# Mutating an antibody Fv against the toxin HicA

The target is the bacterial toxin HicA: MTRLPRITGKELVRVMERDGFTCIGIEGSHHIMQKMFPDKKVTVPVPVHTGKILKLRTLNGILRKARIPKEQLIKLI

The starting design is an antibody Fv: VH: EVQLQESGPGLVQPSQSLSITCTVSGFSLKRYAVHWVRQSPGKGLEWLGVIYLMGRTTYNAAFISRLSISKDNSKSQVFFKMNSLQTNDTAIYFCVRNSFGGGTTNYWGQGTLVTVSA VL: DVLMTQTPLSLPVSLGDQASISCRSSQTLLDDDGNSWLEWYLQKPGQSPKLLIYKASNRASGVPDRFSGSGSGTDFTLKISRVEAADLGVYYCFQSLFNPETFGGGTKLEIK

The predicted pose of the binder on its target:
Amino acid sequence: MTRLPRITGKELVRVMERDGFTCIGIEGSHHIMQKMFPDKKVTVPVPVHTGKILKLRTLNGILRKARIPKEQLIKLI
Amino acid sequence: EVQLQESGPGLVQPSQSLSITCTVSGFSLKRYAVHWVRQSPGKGLEWLGVIYLMGRTTYNAAFISRLSISKDNSKSQVFFKMNSLQTNDTAIYFCVRNSFGGGTTNYWGQGTLVTVSA
Amino acid sequence: DVLMTQTPLSLPVSLGDQASISCRSSQTLLDDDGNSWLEWYLQKPGQSPKLLIYKASNRASGVPDRFSGSGSGTDFTLKISRVEAADLGVYYCFQSLFNPETFGGGTKLEIK
């Protein structure tokens, strides 16, 4: 059973940067995160609100789109 | 109002370097990437590279050996440098604040003509 | 590099006609979410290019609804339902899913 950490959007952006994503722009409250995979670019918007912990459903959705396993998230925190 | 304006040398001799400054206003370089595109009679529109919010760059592989993009956020300026110019580098050079899918328009400078001639 | 092929190269029209411009990519432009990373630009004489359509079918801000984009994957179409003088110029397709990002060769929309 993998524990999913309670993190903010800002913390997730930093994890994604450590995983090789780049912020390509900020649109409203969303940081637009992009990584070039061998097959294509993957682009994932991440909501960032100061101090706000991401809802679990939102966090899981972002990790799936970003191709980041939960275990990798825990390692990169 | 969002604006971008390129300032370049106009005329360059073969084998010399090209430097263009893109001065932006109406937005922050901390929030938006800036792309470089050129337009020539022989090759049409060509994407050259991009500098992102945090300063990371990505270049077209055809230019990577001679192209450098940098910026100064506090001056609202992006710097384009390309070495070893030849006559087929004659083009109009643009800086562009690109759209990233948000339903907004993108913004292009007027372009600056660079002629490479002996 | 992803090759972007536009047809026709030149499209003569009368004002009020419908116009249709084709763009074909050498690789699929679909991302994992089903979006096609295809844009259309218009460059009017003496001007910089202006974004018309993004993600294959979405009109950019301020673009009239007589412009429509369609298609997915590798085959894309820009349609103009009633051509006006302001629509004349060169149309380019563009992909941003692969590096380098690449433009089509252009289609010149001009009066017969």

Binder residues carry the prefix H: for the heavy chain or L: for the light chain, and residues without a prefix belong to the target. Numbering runs sequentially along each chain and follows no antibody scheme. Every structure and outcome here comes from computational prediction, and none has been confirmed by experiment.

The starting heavy chain sits against a largely nonpolar target strand. H:Y52 covers T22 and I24, H:L53 lies along C23 through I26, H:R56 hydrogen-bonds to T22, and H:R31 pairs backbone to backbone with I26. The light chain faces a basic patch, where L:D32 forms salt bridges with K40 and R67, and L:E101 with K41. L:L97 and L:F98 rest against K40, and L:W37 against T43.

Each round mutates the incumbent, the best design so far.

## Round 1: N to R at position H:98, G to I at position H:103

Predicted binding after these mutations is better than that of the starting design. In CDR-H3, H:I103 packs against E27, where glycine had no lasting contact. Position H:98 has no steady contact before or after. The added packing is a plausible cause, although the mutations are not tested separately. Both carry forward.

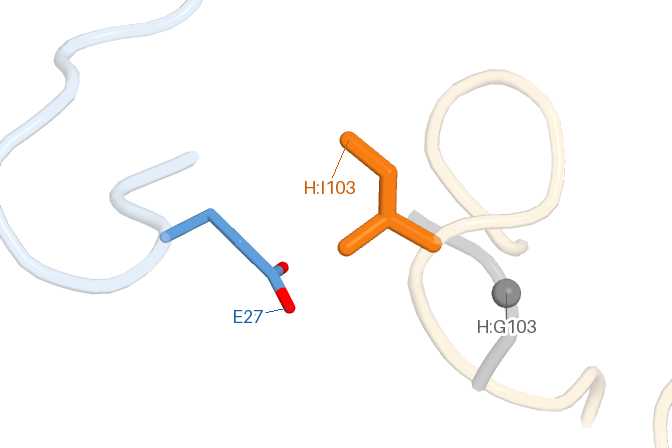
G to I at H:103 beside E27, with the old side chain in gray, the new in orange and the target in blue. Here and below, any dashes link polar atoms that lie close in one sampled model; the discussion ignores those that don't recur across predictions.

## Round 2: R to E at position H:31, L to I at position H:53

Against the incumbent, this variant loses heavily on predicted affinity and cannot be placed reliably on the target. In the incumbent, H:R31 bonds to and packs against I26, while H:L53 spans C23 through I26. An acid near E27, or a side chain that branches closer to its backbone, might disturb that fit.

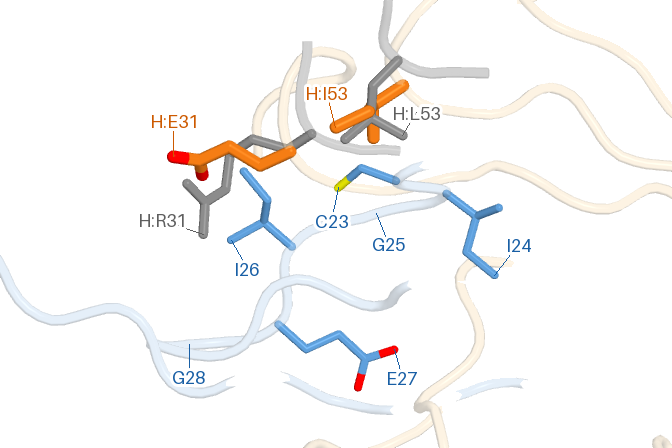
L to I at H:53 and R to E at H:31, along C23 through G28.

## Round 3: L to D at positions L:30 and L:97

The forecast for binding after this pair: sharply reduced. No dependable pose emerges. Previously, the L:L30 backbone bonded to K40, and L:L97 leaned on K40 while pairing with the K41 backbone. Nearby lysines apparently do not guarantee that more acids will help, perhaps because these loops already carry several.

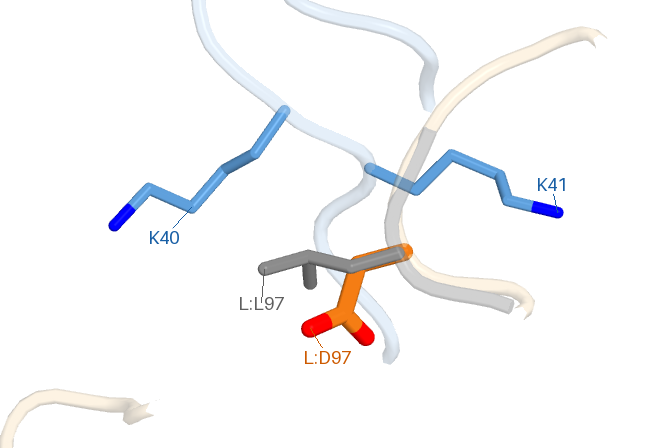
L to D at L:97 near K40 and K41, with the variant laid onto the incumbent's pose.

## Round 4: L to F at position H:53, I to V at position H:103

The mutated binder is predicted to underperform the incumbent by a wide margin. Its position is uncertain, so the fate of the H:L53 contacts along the strand and the H:I103 contact with E27 is unknown. Phenylalanine may be too bulky, or valine too short.

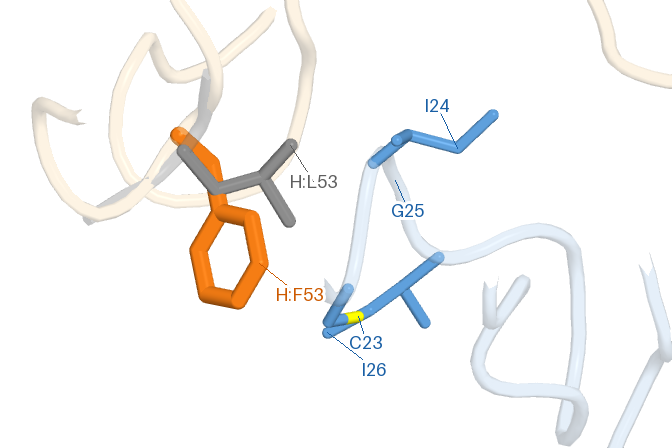
L to F at H:53 beside C23 through I26.

## Round 5: Y to S at position H:32, L to Q at position L:97

Modelled binding is on par with that of the incumbent, which stays. H:Y32 only grazed I26 and E27, so serine gives up little. L:Q97 still lies against K40 but drops the backbone bond to K41. H:I103 leaves E27, and L:L30 and L:F98 leave K40. The contacts do not explain why these losses are tolerated.

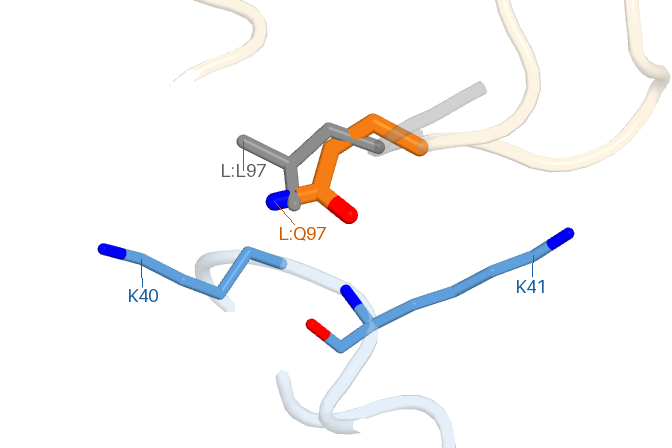
L to Q at L:97 beside K40 and K41.

## Round 6: L to I at position L:97, N to H at position L:99

Against the incumbent, this variant loses badly on computed affinity. L:I97 preserves leucine's contacts with K40 and K41. L:H99 still touches M36 but lacks asparagine's packing and hydrogen bond with K41. Suspicion falls on the larger histidine beside that lysine, though the pair does not isolate it.

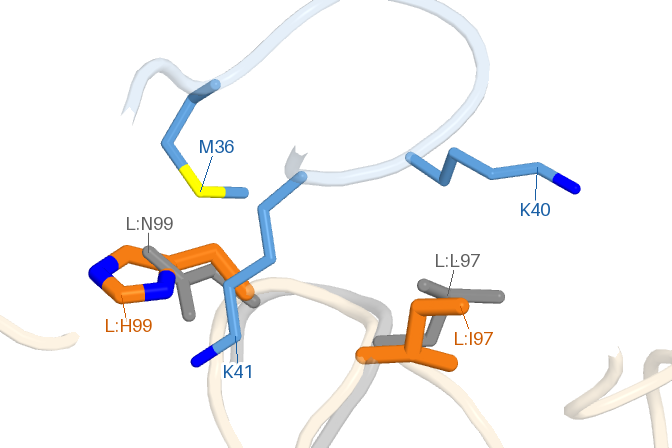
L to I at L:97 and N to H at L:99, with M36, K40 and K41.

## Round 7: F to Y at position H:100, S to D at position L:96

Expected binding to the target: improved. L:D96 replaces a backbone hydrogen bond to K41 with a salt bridge, joining L:E101 at that positive charge, while L:N99 loses its bond there. H:Y100 keeps I24 and I32 but leaves G25. E27 gains hydrogen bonds from H:S99 and the backbones of H:Y100 and H:G101, and L:D33 reaches K65. Either chain could account for the gain, and both mutations carry forward.

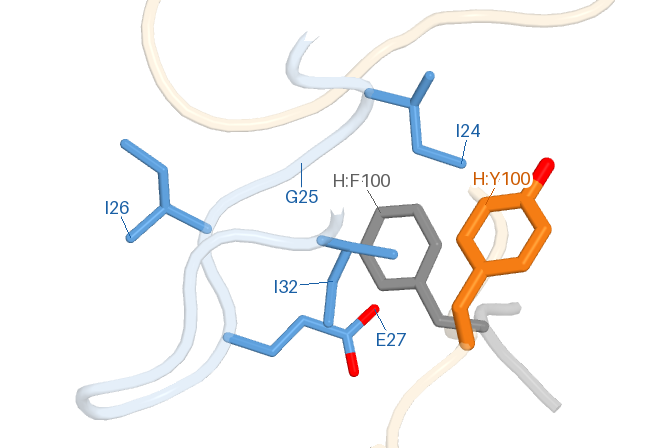
F to Y at H:100 with I24 through E27 and I32.

## Round 8: D to S at position L:96, E to D at position L:101

This binder matches the incumbent in the prediction and is not adopted. L:S96 returns to its backbone bond with K41, and the shorter L:D101 maintains glutamate's salt bridge. K41 may therefore be adequately paired without an acid at L:96.

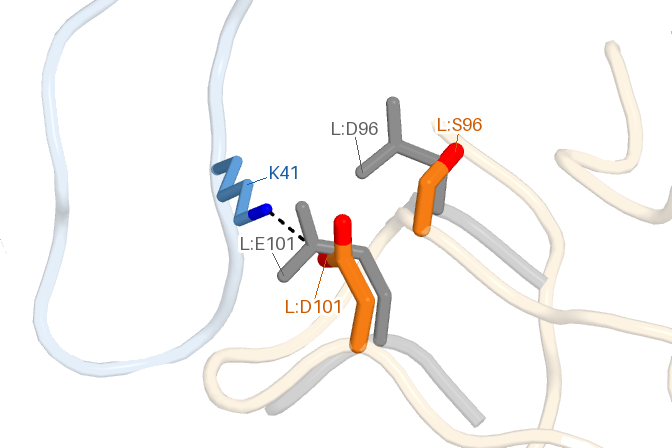
E to D at L:101 and D to S at L:96 around K41.

## Round 9: L to K at position H:53, G to A at position H:102

Predicted binding is far worse than that of the incumbent. H:K53 trades packing along I24 through I26 for a salt bridge with E17, while H:102 merely shifts a faint contact from E27 to I26. The binder moves, separating H:R31 from I26 and H:Y52 from I24. New charge pairs, including L:D33 with K65, seem unable to offset the lost hold on the strand.

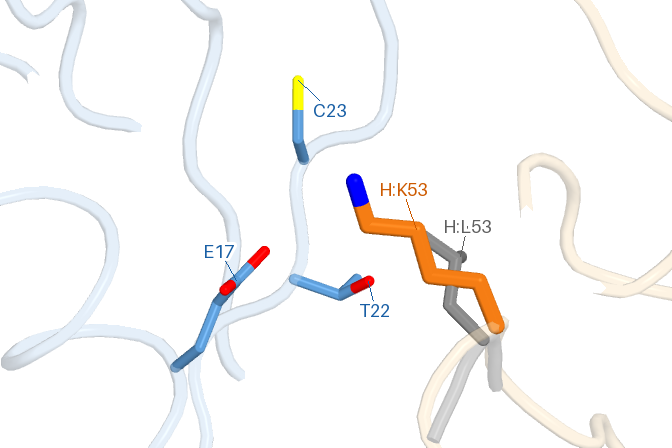
L to K at H:53 near E17, T22 and C23, with the old binder laid onto the new pose.

## Round 10: R to Q at position H:31, A to F at position H:33

Against the incumbent, the variant loses by a large margin on modelled affinity, with no trustworthy pose. H:R31 held I26, and H:A33 just brushed I24. A phenyl ring may not fit where alanine did, or arginine may matter, since round 2 also removed it.

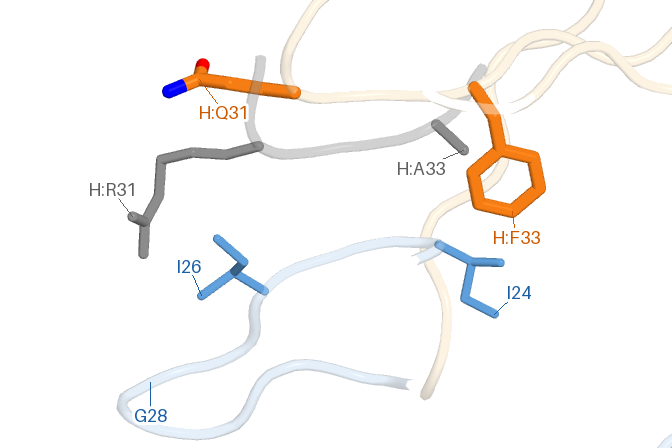
R to Q at H:31 and A to F at H:33, with I24, I26 and G28.

## Round 11: L to T at position H:53, S to G at position H:99

Computed binding after these mutations: greatly reduced. H:T53 hydrogen-bonds to the C23 backbone but gives up leucine's packing on I24 through I26. H:G99 loses serine's bond to E27, and the bonds from H:G101 to E27 and H:R56 to T22 also disappear. Gains elsewhere, such as a backbone bond between H:A33 and I24, apparently cannot compensate.

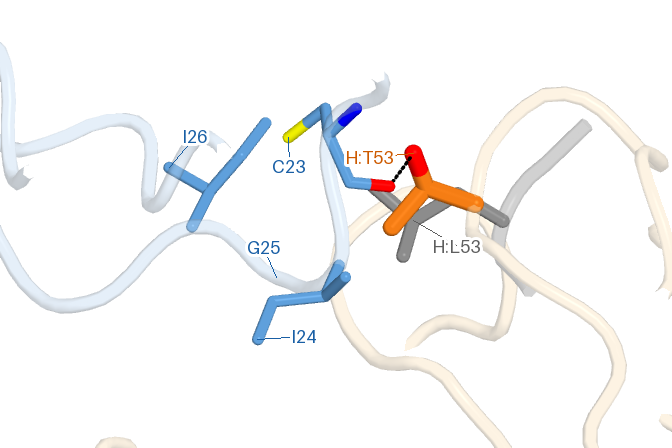
L to T at H:53 beside C23 through I26.

## Round 12: Y to F at position H:32, Y to M at position H:100

The binder with this pair is expected to underperform the incumbent. H:F32 stays marginal, as tyrosine was. H:M100 touches G25, E27 and I32 but leaves I24. The CDR-H3 hydrogen bonds to E27 vanish, as does the L:W37 contact with T43. Flexible methionine may cover the nonpolar patch less well than the ring did.

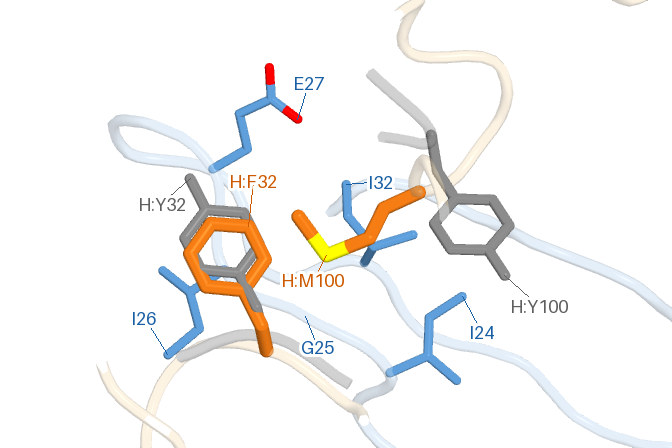
Y to M at H:100 and Y to F at H:32, with I24 through E27 and I32.

## Round 13: T to S at position H:104, F to H at position L:98

Predicted binding is level with that of the incumbent, so neither mutation is kept. L:H98 exchanges packing against K40 for a hydrogen bond to the D39 backbone, possibly an even trade. H:S104 skims E27, where threonine had no steady contact, and H:G101 loses its bond to E27.

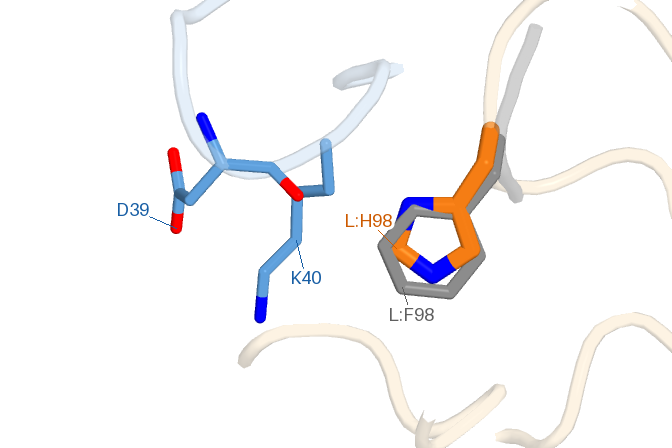
F to H at L:98 beside D39 and K40.

## Round 14: D to R at position L:32, F to V at position L:98

Against the incumbent, this variant loses heavily on predicted affinity. The salt bridges from L:D32 to K40 and R67 give way to an arginine pressed against the positive R67. L:V98 loses phenylalanine's contact with K40 and only grazes D39 and K41. Charge reversal is the likelier cause, though lost packing may contribute.

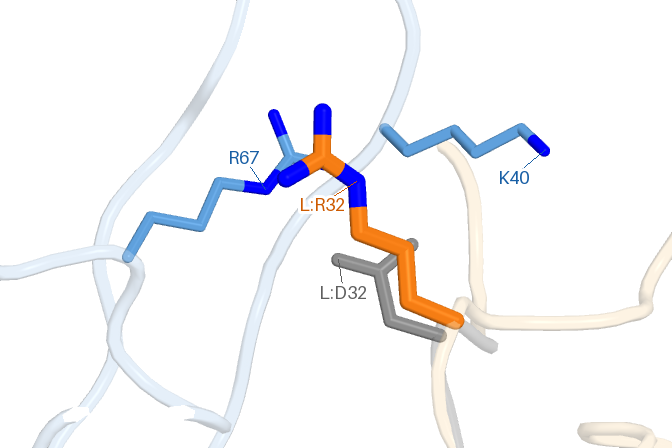
D to R at L:32 facing K40 and R67.

## Round 15: L to P at position H:53, Y to L at position H:100

Modelled binding to the target: essentially unchanged, and the incumbent stays. H:P53 retains I24 and G25 but not I26. H:L100 keeps I24 and I32 and adds packing against G25 and E27. H:R31 gains a bond to the G28 backbone.

The E27 hydrogen bonds and the L:W37 contact are lost, as in round 12, but here H:100 still covers I24. This suggests that nonpolar coverage counts for more than those bonds or an aromatic ring.

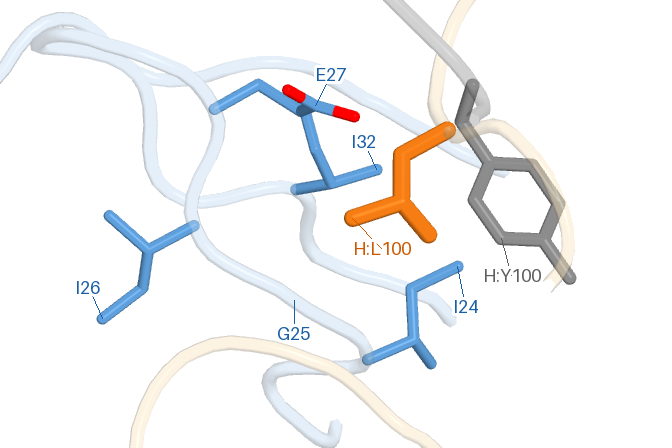
Y to L at H:100 with I24 through E27 and I32.

## Round 16: M to K at position H:54, S to T at position H:99

This binder is predicted to outbind the incumbent. H:K54 forms a salt bridge with E17, on a target helix, where methionine had no steady partner. H:T99 and the neighbouring backbone release E27, but H:Y32 now bonds to it, and H:I103 extends onto I32 and P45.

Unlike in round 9, lysine reaches E17 with H:L53 still on the strand, which may explain the difference. The CDR-H3 changes could also contribute, and both mutations carry forward.

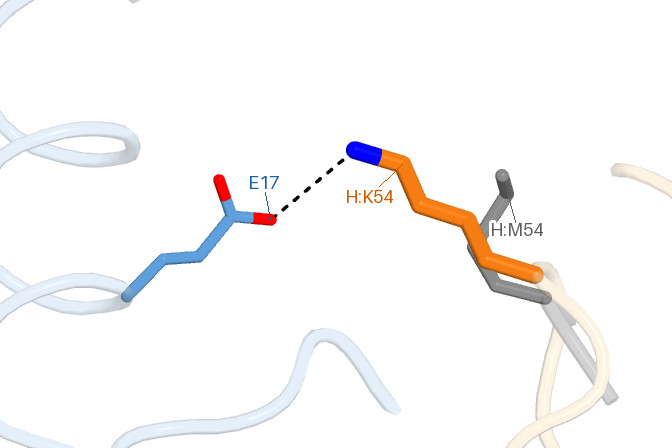
M to K at H:54 beside E17.

## Round 17: W to R at position L:37, F to H at position L:98

Computed binding is on par with that of the incumbent, which is retained. L:R37 loses tryptophan's contact with T43, and L:H98 again swaps K40 for the D39 backbone. H:Y32 and H:I103 lose contacts too, perhaps balanced by new hydrogen bonds from H:Y100 to E27 and from L:D96 and L:N99 to K41.

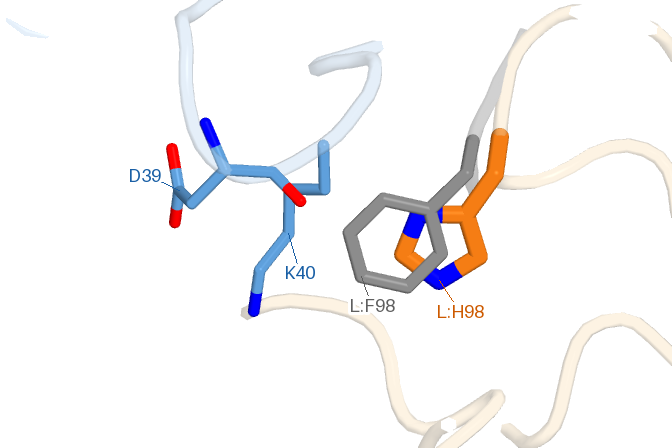
F to H at L:98 with D39 and K40.

## Round 18: L to G at position H:53, I to G at position H:103

Against the incumbent, the variant falls far behind on predicted affinity. Neither glycine holds a contact, so the packing of H:L53 on C23 through I26 and of H:I103 on E27, I32 and P45 is gone. Less buried surface and looser loops probably outweigh small gains, such as H:Y32 meeting I26.

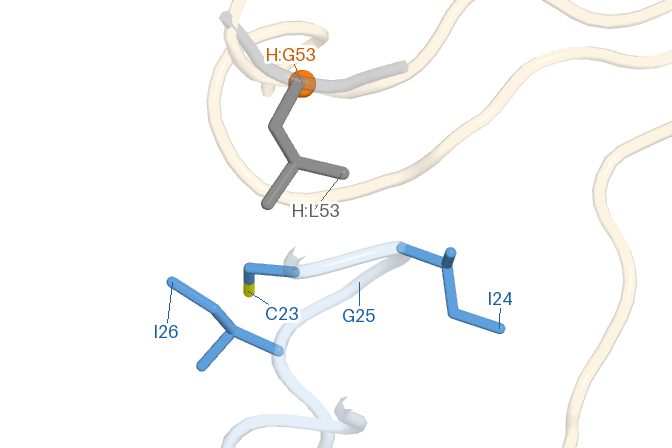
L to G at H:53 beside C23 through I26.

## The final design and what HicA wants from a binder

The best design overall is the one from round 16: VH: EVQLQESGPGLVQPSQSLSITCTVSGFSLKRYAVHWVRQSPGKGLEWLGVIYLKGRTTYNAAFISRLSISKDNSKSQVFFKMNSLQTNDTAIYFCVRRTYGGITTNYWGQGTLVTVSA VL: DVLMTQTPLSLPVSLGDQASISCRSSQTLLDDDGNSWLEWYLQKPGQSPKLLIYKASNRASGVPDRFSGSGSGTDFTLKISRVEAADLGVYYCFQDLFNPETFGGGTKLEIK

It carries M to K at H:54, N to R at H:98, S to T at H:99, F to Y at H:100, G to I at H:103 and S to D at L:96. It is predicted to bind far better than the starting design, and its interface is modelled with confidence.

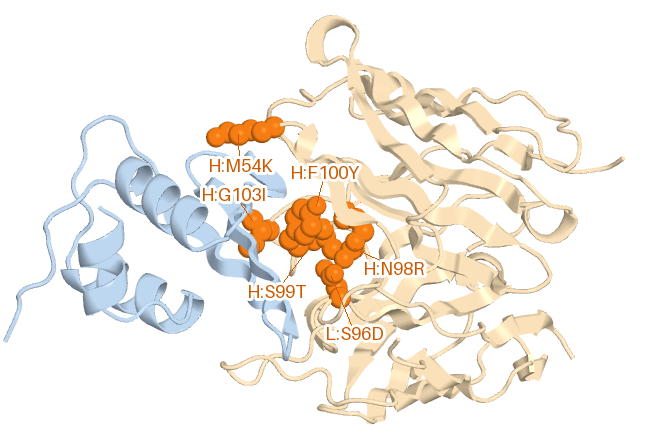
The final complex, with the target in pale blue, the binder in pale orange and side chains that differ from the start as orange spheres.

The predictions favor nonpolar coverage of the strand from T22 to I26 and of nearby I32 and P45. H:Y52 and leucine at H:53 supply it, together with isoleucine at H:103 and a residue at H:100 that spans I24 and I32, such as tyrosine. Proline at H:53 with leucine at H:100 ties, but every other variant altered at H:53 fares far worse. So do both variants that replace H:R31, which holds I26.

Around this core, the predictions favor complementary charges: lysine at H:54 for E17, aspartate at L:32 for K40 and R67, and an acid at L:101 for K41, optionally joined by one at L:96. Asparagine is the safer choice at L:99, whereas histidine at L:98 and arginine at L:37 appear tolerated.

Because the mutations come in pairs, the warnings for single positions are inferences. The predictions argue against a positive charge at L:32, acids at L:30 and L:97 together, and bulk at H:33. Above all, they argue against giving up packing along the strand in exchange for a salt bridge or hydrogen bond.